Student: The target is the lipoyl-binding domain of putative glycine cleavage system H protein 3 from Dictyostelium discoideum: TCTLGITKYASDQLKSIVNINLPDLNSTITRKQPFGNIESTKTVADLFSDVDGKAVLLNSDVIVDPTIVSHSPEDKGWLIKME

The starting nanobody, numbered sequentially along its chain, is: QVQLQESGGGLVQAGGSLRLSCAASERTEFIKFRGWFRQGPGKEREFAAAISLKDGSTYYADSVKGRFTISRDNDKNTVYLQMNSLKPDDTAVYYCAATSTSRPELLYNLDFYQYWGQGTQVTVSS

Predicted starting complex, target first:
């Protein structure tokens, strides 16, 4: 099981995050294809995994409050867990 | 990665019609909208039209409403722009683009499109 998120650097580049779109639970994640995106006030960034797998857990906290990704990107702001 | 390729550009007389095509190299559930932007000589790239891949809803810039029609063929991963009643001011490089945004109010903003074609020239002579 691994946890996917964005780095502090990526979070800083996006500025104000307003929306996060994640895949459906149990969906297949394919390397080099986007599994979701993060929308900010300035742009949208697609999310990619370095590995293939299945989304087994979504962070409901960041879906409800995307600012968690801005404030705690590498701790509380994780996005999905996959196997 | 998805790659977009336009075709169908060319030279046409004012009042004429052209149909542009934009093929995507692969299908992905993540892309929600496909669209067309254009850049005329000395101008900035501007929105022309977009279509939802989910429900087929269409969106148009005021400058092309009633003359251009965007459509899609999801089975072929292809989007079309039918351009009728062409005017010299429609002369531009036309770029197809794709976005994963879910918010239709952002479709006019080129900053929210992550995938772009190389462009195809449309020239409308008087």
């Amino acid at each position: 099981t691994c946890t996917l998120g964005i780095t502090k650097y990526a979070s800083d580049q996006l500025k104000s995050i307003v929306n996060i779109n994640l895949p459906d639970l149990n969906s297949t994640i394919t390397r080099k294809q986007p599994f979701g995106n993060i929308e900010s006030t300035k742009t949208v960034a697609d999310l990619f995994s370095d590995v293939d797998g299945k989304a087994v857990l979504l962070n409901s906290d960041v879906i409800v409050d995307p600012t968690i990704v801005s404030h705690s990107p590498e701790d509380k702001g994780w996005l999905i867990k996959m196997e | 990665q998805v790659q977009l390729q336009e075709s169908g550009g060319g030279l046409v007389q004012a009042g004429g019609s052209l149909r542009l095509s934009c093929a995507a190299s692969e299908r992905t559930e993540f892309i929600k909208f496909r669209g067309w932007f254009r850049q005329g000589p000395g101008k900035e790239r501007e929105f022309a039209a977009a279509i939802s891949l989910k429900d087929g809803s269409t969106y148009y810039a005021d400058s092309v409403k009633g003359r251009f029609t965007i459509s899609r063929d999801n089975d072929k991963n292809t989007v079309y722009l039918q351009m009728n009643s062409l005017k010299p001011d429609d002369t531009a490089v036309y770029y197809c683009a794709a976005t994963s945004t879910s918010r239709p109010e952002l479709l006019y903003n080129l900053d929210f499109y992550q995938y772009w074609g190389q462009g195809t020239q449309v020239t409308v002579s008087s």

Tutor: All structures and binding effects here are inferred by computation rather than observed.

Student: The first round combines p.Ser52Asn in the binder's CDR2 with p.Gln114Tyr in CDR3. What happens?

Tutor: The pair is predicted to be harmful. One mutation swaps a hydroxyl for an amide, the other an amide for an aromatic ring. Neither design has a reliable placement on the target, so contacts cannot explain the decline. We keep the starting design.

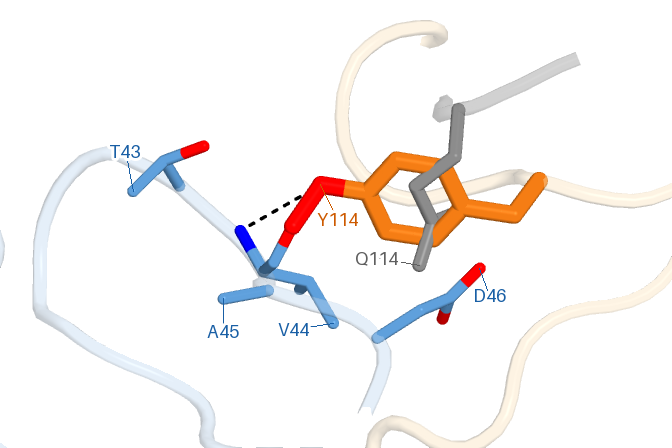
The p.Gln114Tyr site near target Thr43, Val44, Ala45 and Asp46, with the old side chain gray, the new one orange and target residues blue. Only one of the repeated predictions is pictured each time, with dashes for its possible hydrogen bonds; the description keeps to bonds found in a majority of the models.

Student: What about p.Ser102Arg in CDR3?

Tutor: It is predicted to be harmful. A long, positive side chain replaces a small polar one, but with the binding position still uncertain, the reason is unclear. Ser102 stays.

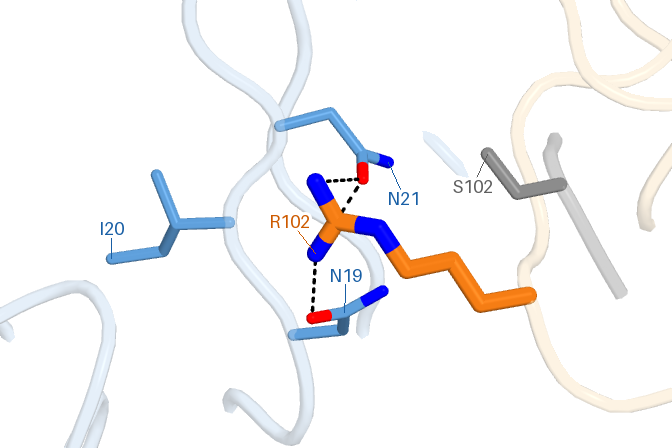
The p.Ser102Arg site with target Asn19, Ile20 and Asn21.

Student: And p.Glu29Phe in CDR1?

Tutor: This mutation is predicted to be helpful. The binder now settles into a defined position, with Phe29 against Leu22 and Pro23 in a target loop. Those nonpolar side chains plausibly suit a greasy ring better than a charged carboxylate, which is costly to take out of water. This becomes the best design so far.

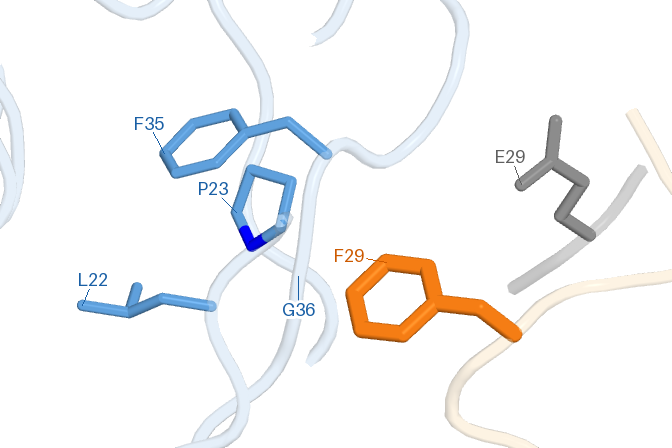
The p.Glu29Phe site with target Leu22, Pro23, Phe35 and Gly36.

Student: How do p.Phe30Arg and p.Lys32Leu, both in CDR1, fare on that design?

Tutor: Together they are predicted to be very harmful. In the best design so far, Phe30 rests on target Asn21, Pro34, Gly36 and Asn37, while Lys32 hydrogen-bonds to Asn21. The variant has no dependable placement. Arginine brings charge where a nonpolar ring sat, and leucine's side chain cannot hydrogen-bond, so either could be responsible. Both are dropped.

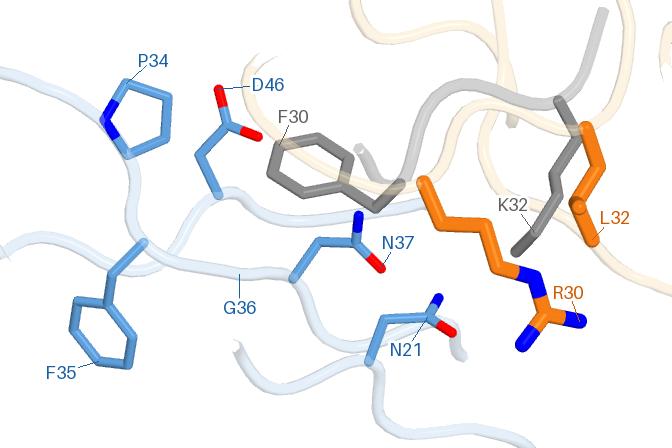
The p.Phe30Arg and p.Lys32Leu sites with target Asn21, Pro34, Gly36 and Asn37.

Student: Suppose we pair p.Phe30Ile with p.Phe112Tyr in CDR3?

Tutor: That is also predicted to be very harmful, and the binding position becomes uncertain. Binder Phe112 normally lies against target Glu39 and the loop of Thr41, Lys42 and Thr43. Tyrosine adds a hydroxyl that may not fit there, while isoleucine lacks the flat face of Phe30. We cannot divide the blame, and both phenylalanines remain.

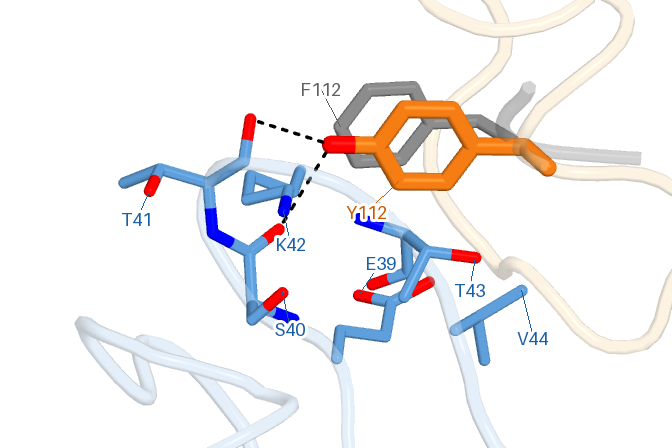
The p.Phe112Tyr site with target Glu39, Thr41, Lys42 and Thr43.

Student: What does p.Ser102Arg do now that Phe29 is present?

Tutor: Again it is predicted to be harmful. Ser102 only grazes target Glu39, whereas Arg102 hydrogen-bonds to target Asn19 and Asn21. However, binder Lys32 loses its own bond to Asn21. The arginine may be competing with an existing partner, so new hydrogen bonds need not mean a net gain. We keep serine.

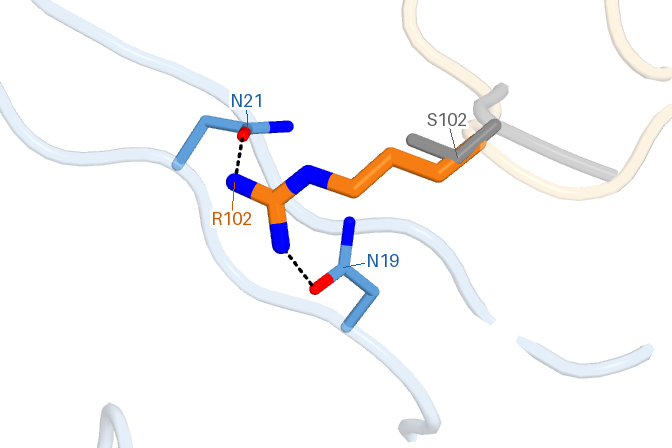
The p.Ser102Arg site with target Asn19 and Asn21.

Student: What comes of p.Phe30Asn with p.Gln114Arg?

Tutor: The combination is predicted to be strongly harmful. Asparagine is too small to cover the patch under Phe30, and arginine adds length and charge where Gln114 touches target Val44. No convincing arrangement emerges, and this round cannot tell us which mutation matters more. Neither is kept.

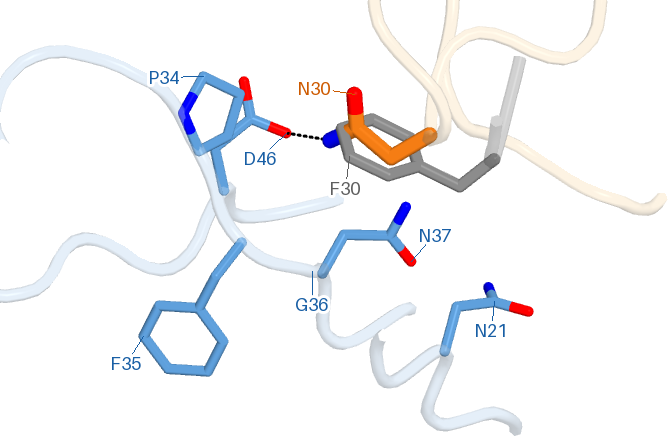
The p.Phe30Asn site with target Asn21, Pro34, Gly36 and Asn37.

Student: And p.Phe30Lys by itself?

Tutor: Even alone, it is predicted to be very harmful, leaving the binder without a settled position. This isolates position 30. Target Gly36 has no side chain, so a broad ring can lie close to the backbone there and reach Pro34 too. A flexible, charged lysine probably cannot supply that cover. Phe30 stays.

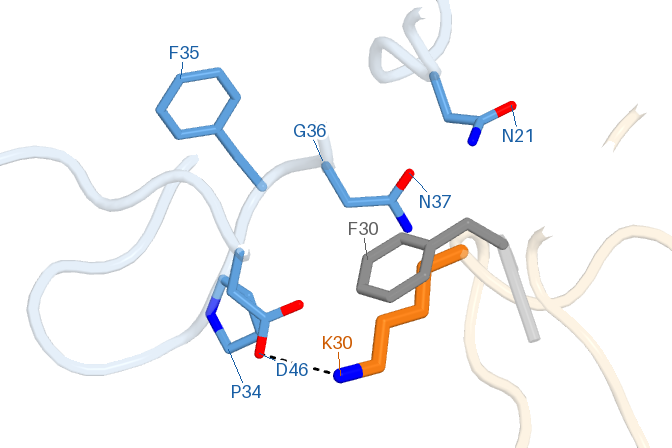
The p.Phe30Lys site with target Pro34, Gly36 and Asn37.

Student: What does p.Gln114Asn do?

Tutor: It is predicted to be very helpful. Asn114 preserves the contact with target Val44 and adds a hydrogen bond to Asp46 on the same strand. Being one carbon shorter, it may hold its amide at a better distance with less flexibility to lose. Elsewhere, binder Tyr115 now leans on Asp46, and framework Gln1 meets target Phe48. This is the new best design so far, carrying Phe29 and Asn114.

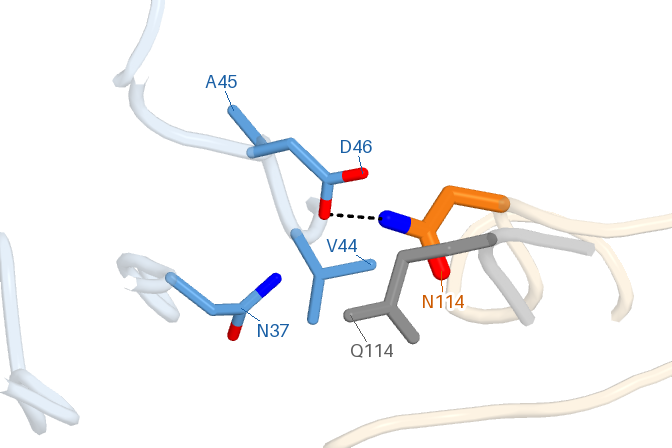
The p.Gln114Asn site with target Asn37, Val44, Ala45 and Asp46.

Student: How about p.Phe112Ile on that background?

Tutor: The mutation is predicted to be severely harmful, and the model no longer places the binder reliably. Isoleucine is still hydrophobic, so greasiness alone seems insufficient. The flat ring probably fits along target Glu39, Thr41, Lys42 and Thr43, whose side chains all offer carbon surface, in a way a branched chain cannot. We retain Phe112.

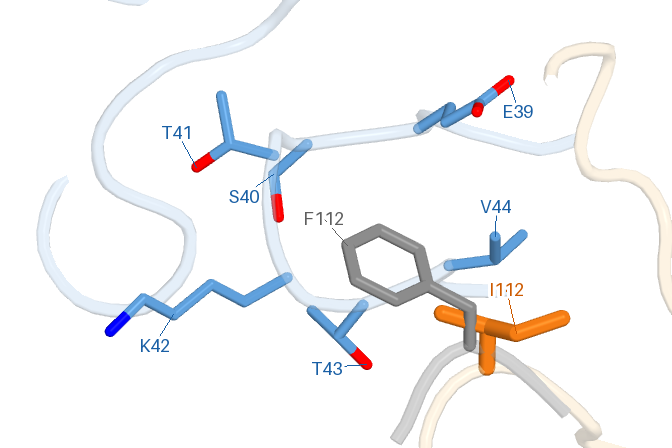
The p.Phe112Ile site with target Glu39, Thr41, Lys42 and Thr43.

Student: What is the effect of p.Tyr115Trp, also in CDR3?

Tutor: It is predicted to be very harmful. Tyr115 both rests against target Asp46 and hydrogen-bonds to it, while the tryptophan variant finds no clear position. Tryptophan can donate a hydrogen bond, but from a different point on a bulkier ring, so the geometry likely suits tyrosine better. Tyr115 is kept.

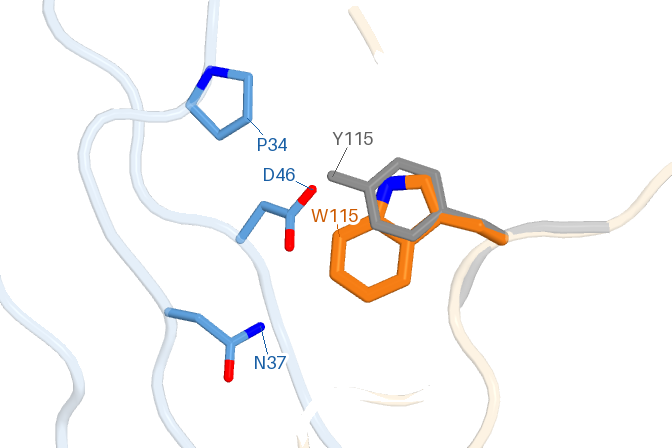
The p.Tyr115Trp variant laid onto the earlier design's pose, with target Pro34, Asn37 and Asp46.

Student: What if p.Phe30Asn comes with p.Phe112Thr?

Tutor: This pair is predicted to be highly harmful. Small polar groups replace both Phe30, which now also touches target Asp46, and Phe112 at the Thr41 to Thr43 loop. The placement becomes unreliable, presumably because so much contact surface is removed, though the two effects cannot be separated. The best design so far is unchanged.

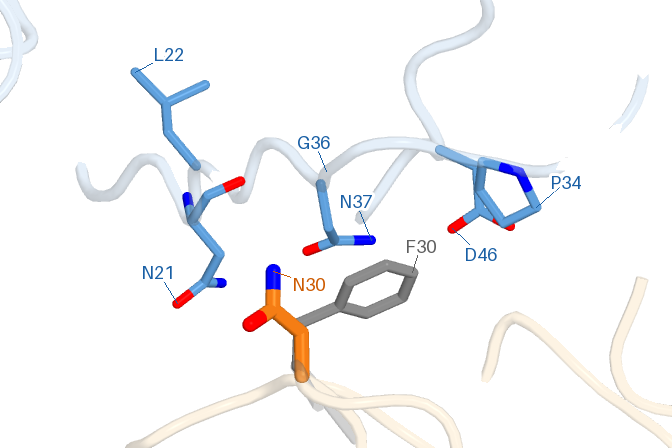
The p.Phe30Asn site in the variant laid onto the earlier design's pose, with target Asn21, Pro34, Gly36, Asn37 and Asp46.

Student: And p.Arg103Gly in CDR3?

Tutor: Removing that side chain is predicted to be very harmful. Arg103 forms a salt bridge with target Glu39, and with glycine the binder has no well-defined position. Losing the charge pair is the likely cause, although glycine may also loosen the loop. Arg103 stays.

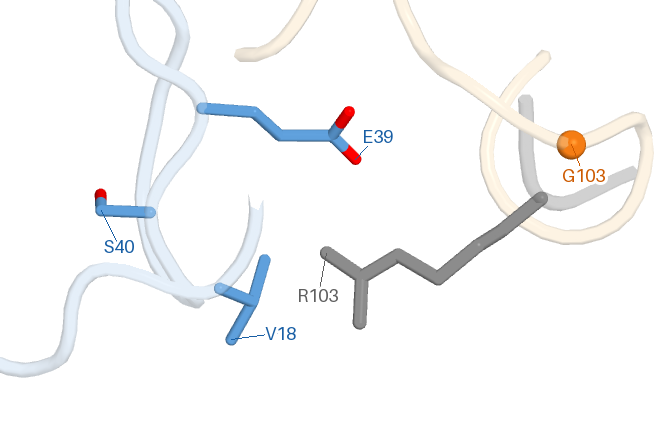
The p.Arg103Gly site with target Val18, Glu39 and Ser40.

Student: What about p.Phe30Trp together with p.Leu106Met in CDR3?

Tutor: The two together are predicted to be helpful. Trp30 still covers target Asn21, Pro34, Gly36 and Asn37, extends to Phe35, and hydrogen-bonds to Asp46, which phenylalanine could only touch. Leu106 merely brushed target Glu39, and Met106 makes no consistent contact. Binder Gln1 also leaves target Phe48. The contacts point toward the larger ring and its NH donor, but neither mutation is tested alone. Both join the best design so far.

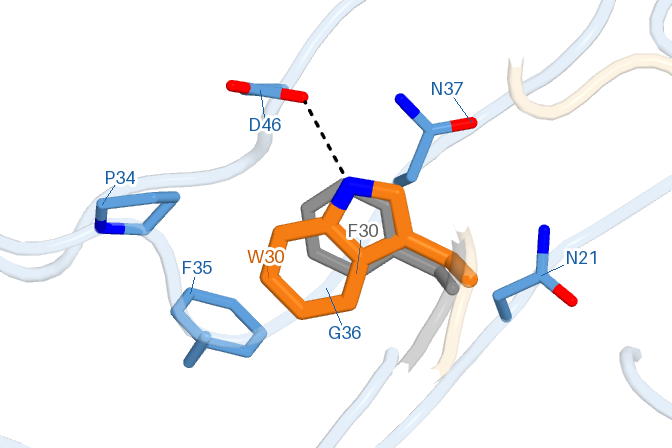
The p.Phe30Trp site with target Asn21, Pro34, Phe35, Gly36, Asn37 and Asp46.

Student: How does p.Phe112Gln fare?

Tutor: It is predicted to be very harmful, with no trustworthy placement left. Target Glu39, Thr41, Lys42 and Thr43 might look like good partners for an amide. Yet glutamine and isoleucine each fare badly as single mutations, which suggests that this site favors the shape of the phenyl ring. Phe112 remains.

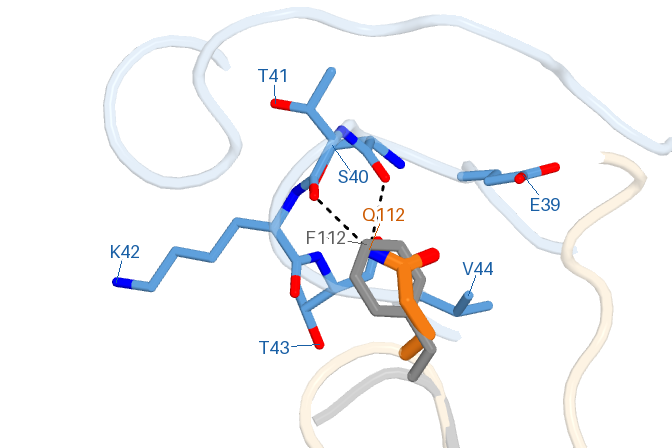
The p.Phe112Gln site with target Glu39, Thr41, Lys42 and Thr43.

Student: And p.Trp30His?

Tutor: That mutation is predicted to be strongly harmful. His30 keeps only the contact with target Pro34 and loses the hydrogen bond to Asp46. Binder Phe29 comes away from target Asn21 and Leu22, and Gln1 loses a backbone hydrogen bond to target Gln33. New bonds from binder Glu26 to Gln33, and from binder Ser100 to target Asn37 and Asp46, do not compensate. Histidine is aromatic but probably too small and polar for this patch, so Trp30 stays.

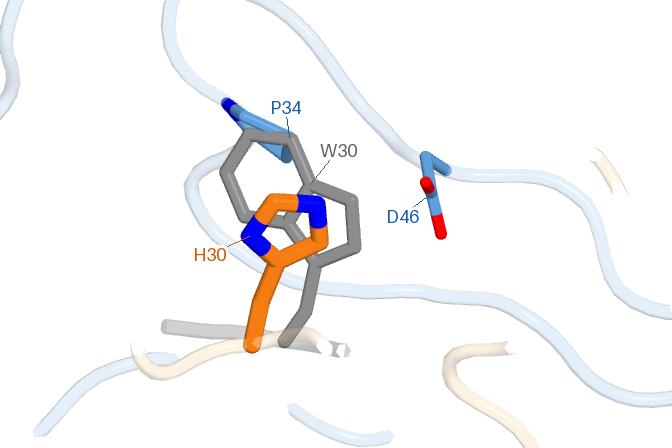
The p.Trp30His site with the old binder laid onto the new pose, showing target Pro34 and Asp46.

Student: Which design is best overall?

Tutor: The one carrying p.Glu29Phe, p.Phe30Trp, p.Leu106Met and p.Gln114Asn. It is predicted to be a large improvement on the start, with a confidently modelled interface: QVQLQESGGGLVQAGGSLRLSCAASERTFWIKFRGWFRQGPGKEREFAAAISLKDGSTYYADSVKGRFTISRDNDKNTVYLQMNSLKPDDTAVYYCAATSTSRPEMLYNLDFYNYWGQGTQVTVSS

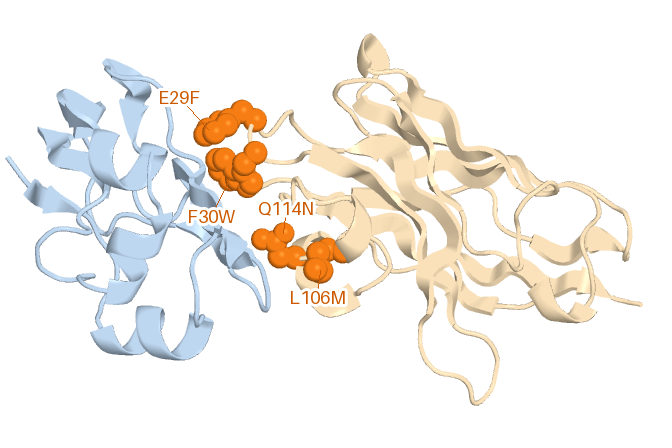
The whole final complex, with the target pale blue, the binder pale orange and side chains that differ from the start as orange spheres.

Student: What does this target want from a binder?

Tutor: The predictions favor aromatic rings supported by well-placed polar groups. In CDR1, they favor phenylalanine at 29 against target Leu22 and Pro23, and a large, mostly nonpolar ring at 30 over Pro34 to Asn37, with tryptophan also able to bond to Asp46. Binder Lys32 supplies a hydrogen bond to target Asn21.

In CDR3, they favor positive Arg103 opposite target Glu39, Phe112 along the Thr41 to Thr43 loop, and the short amide of Asn114 and the hydroxyl of Tyr115 at Asp46. Binder Ser100 and Thr101 add hydrogen bonds to target Asn37 and Glu39, though neither is varied here.

The predictions argue against small or charged side chains at binder position 30, replacing the ring at 112, arginine at 102, glycine at 103 and tryptophan at 115.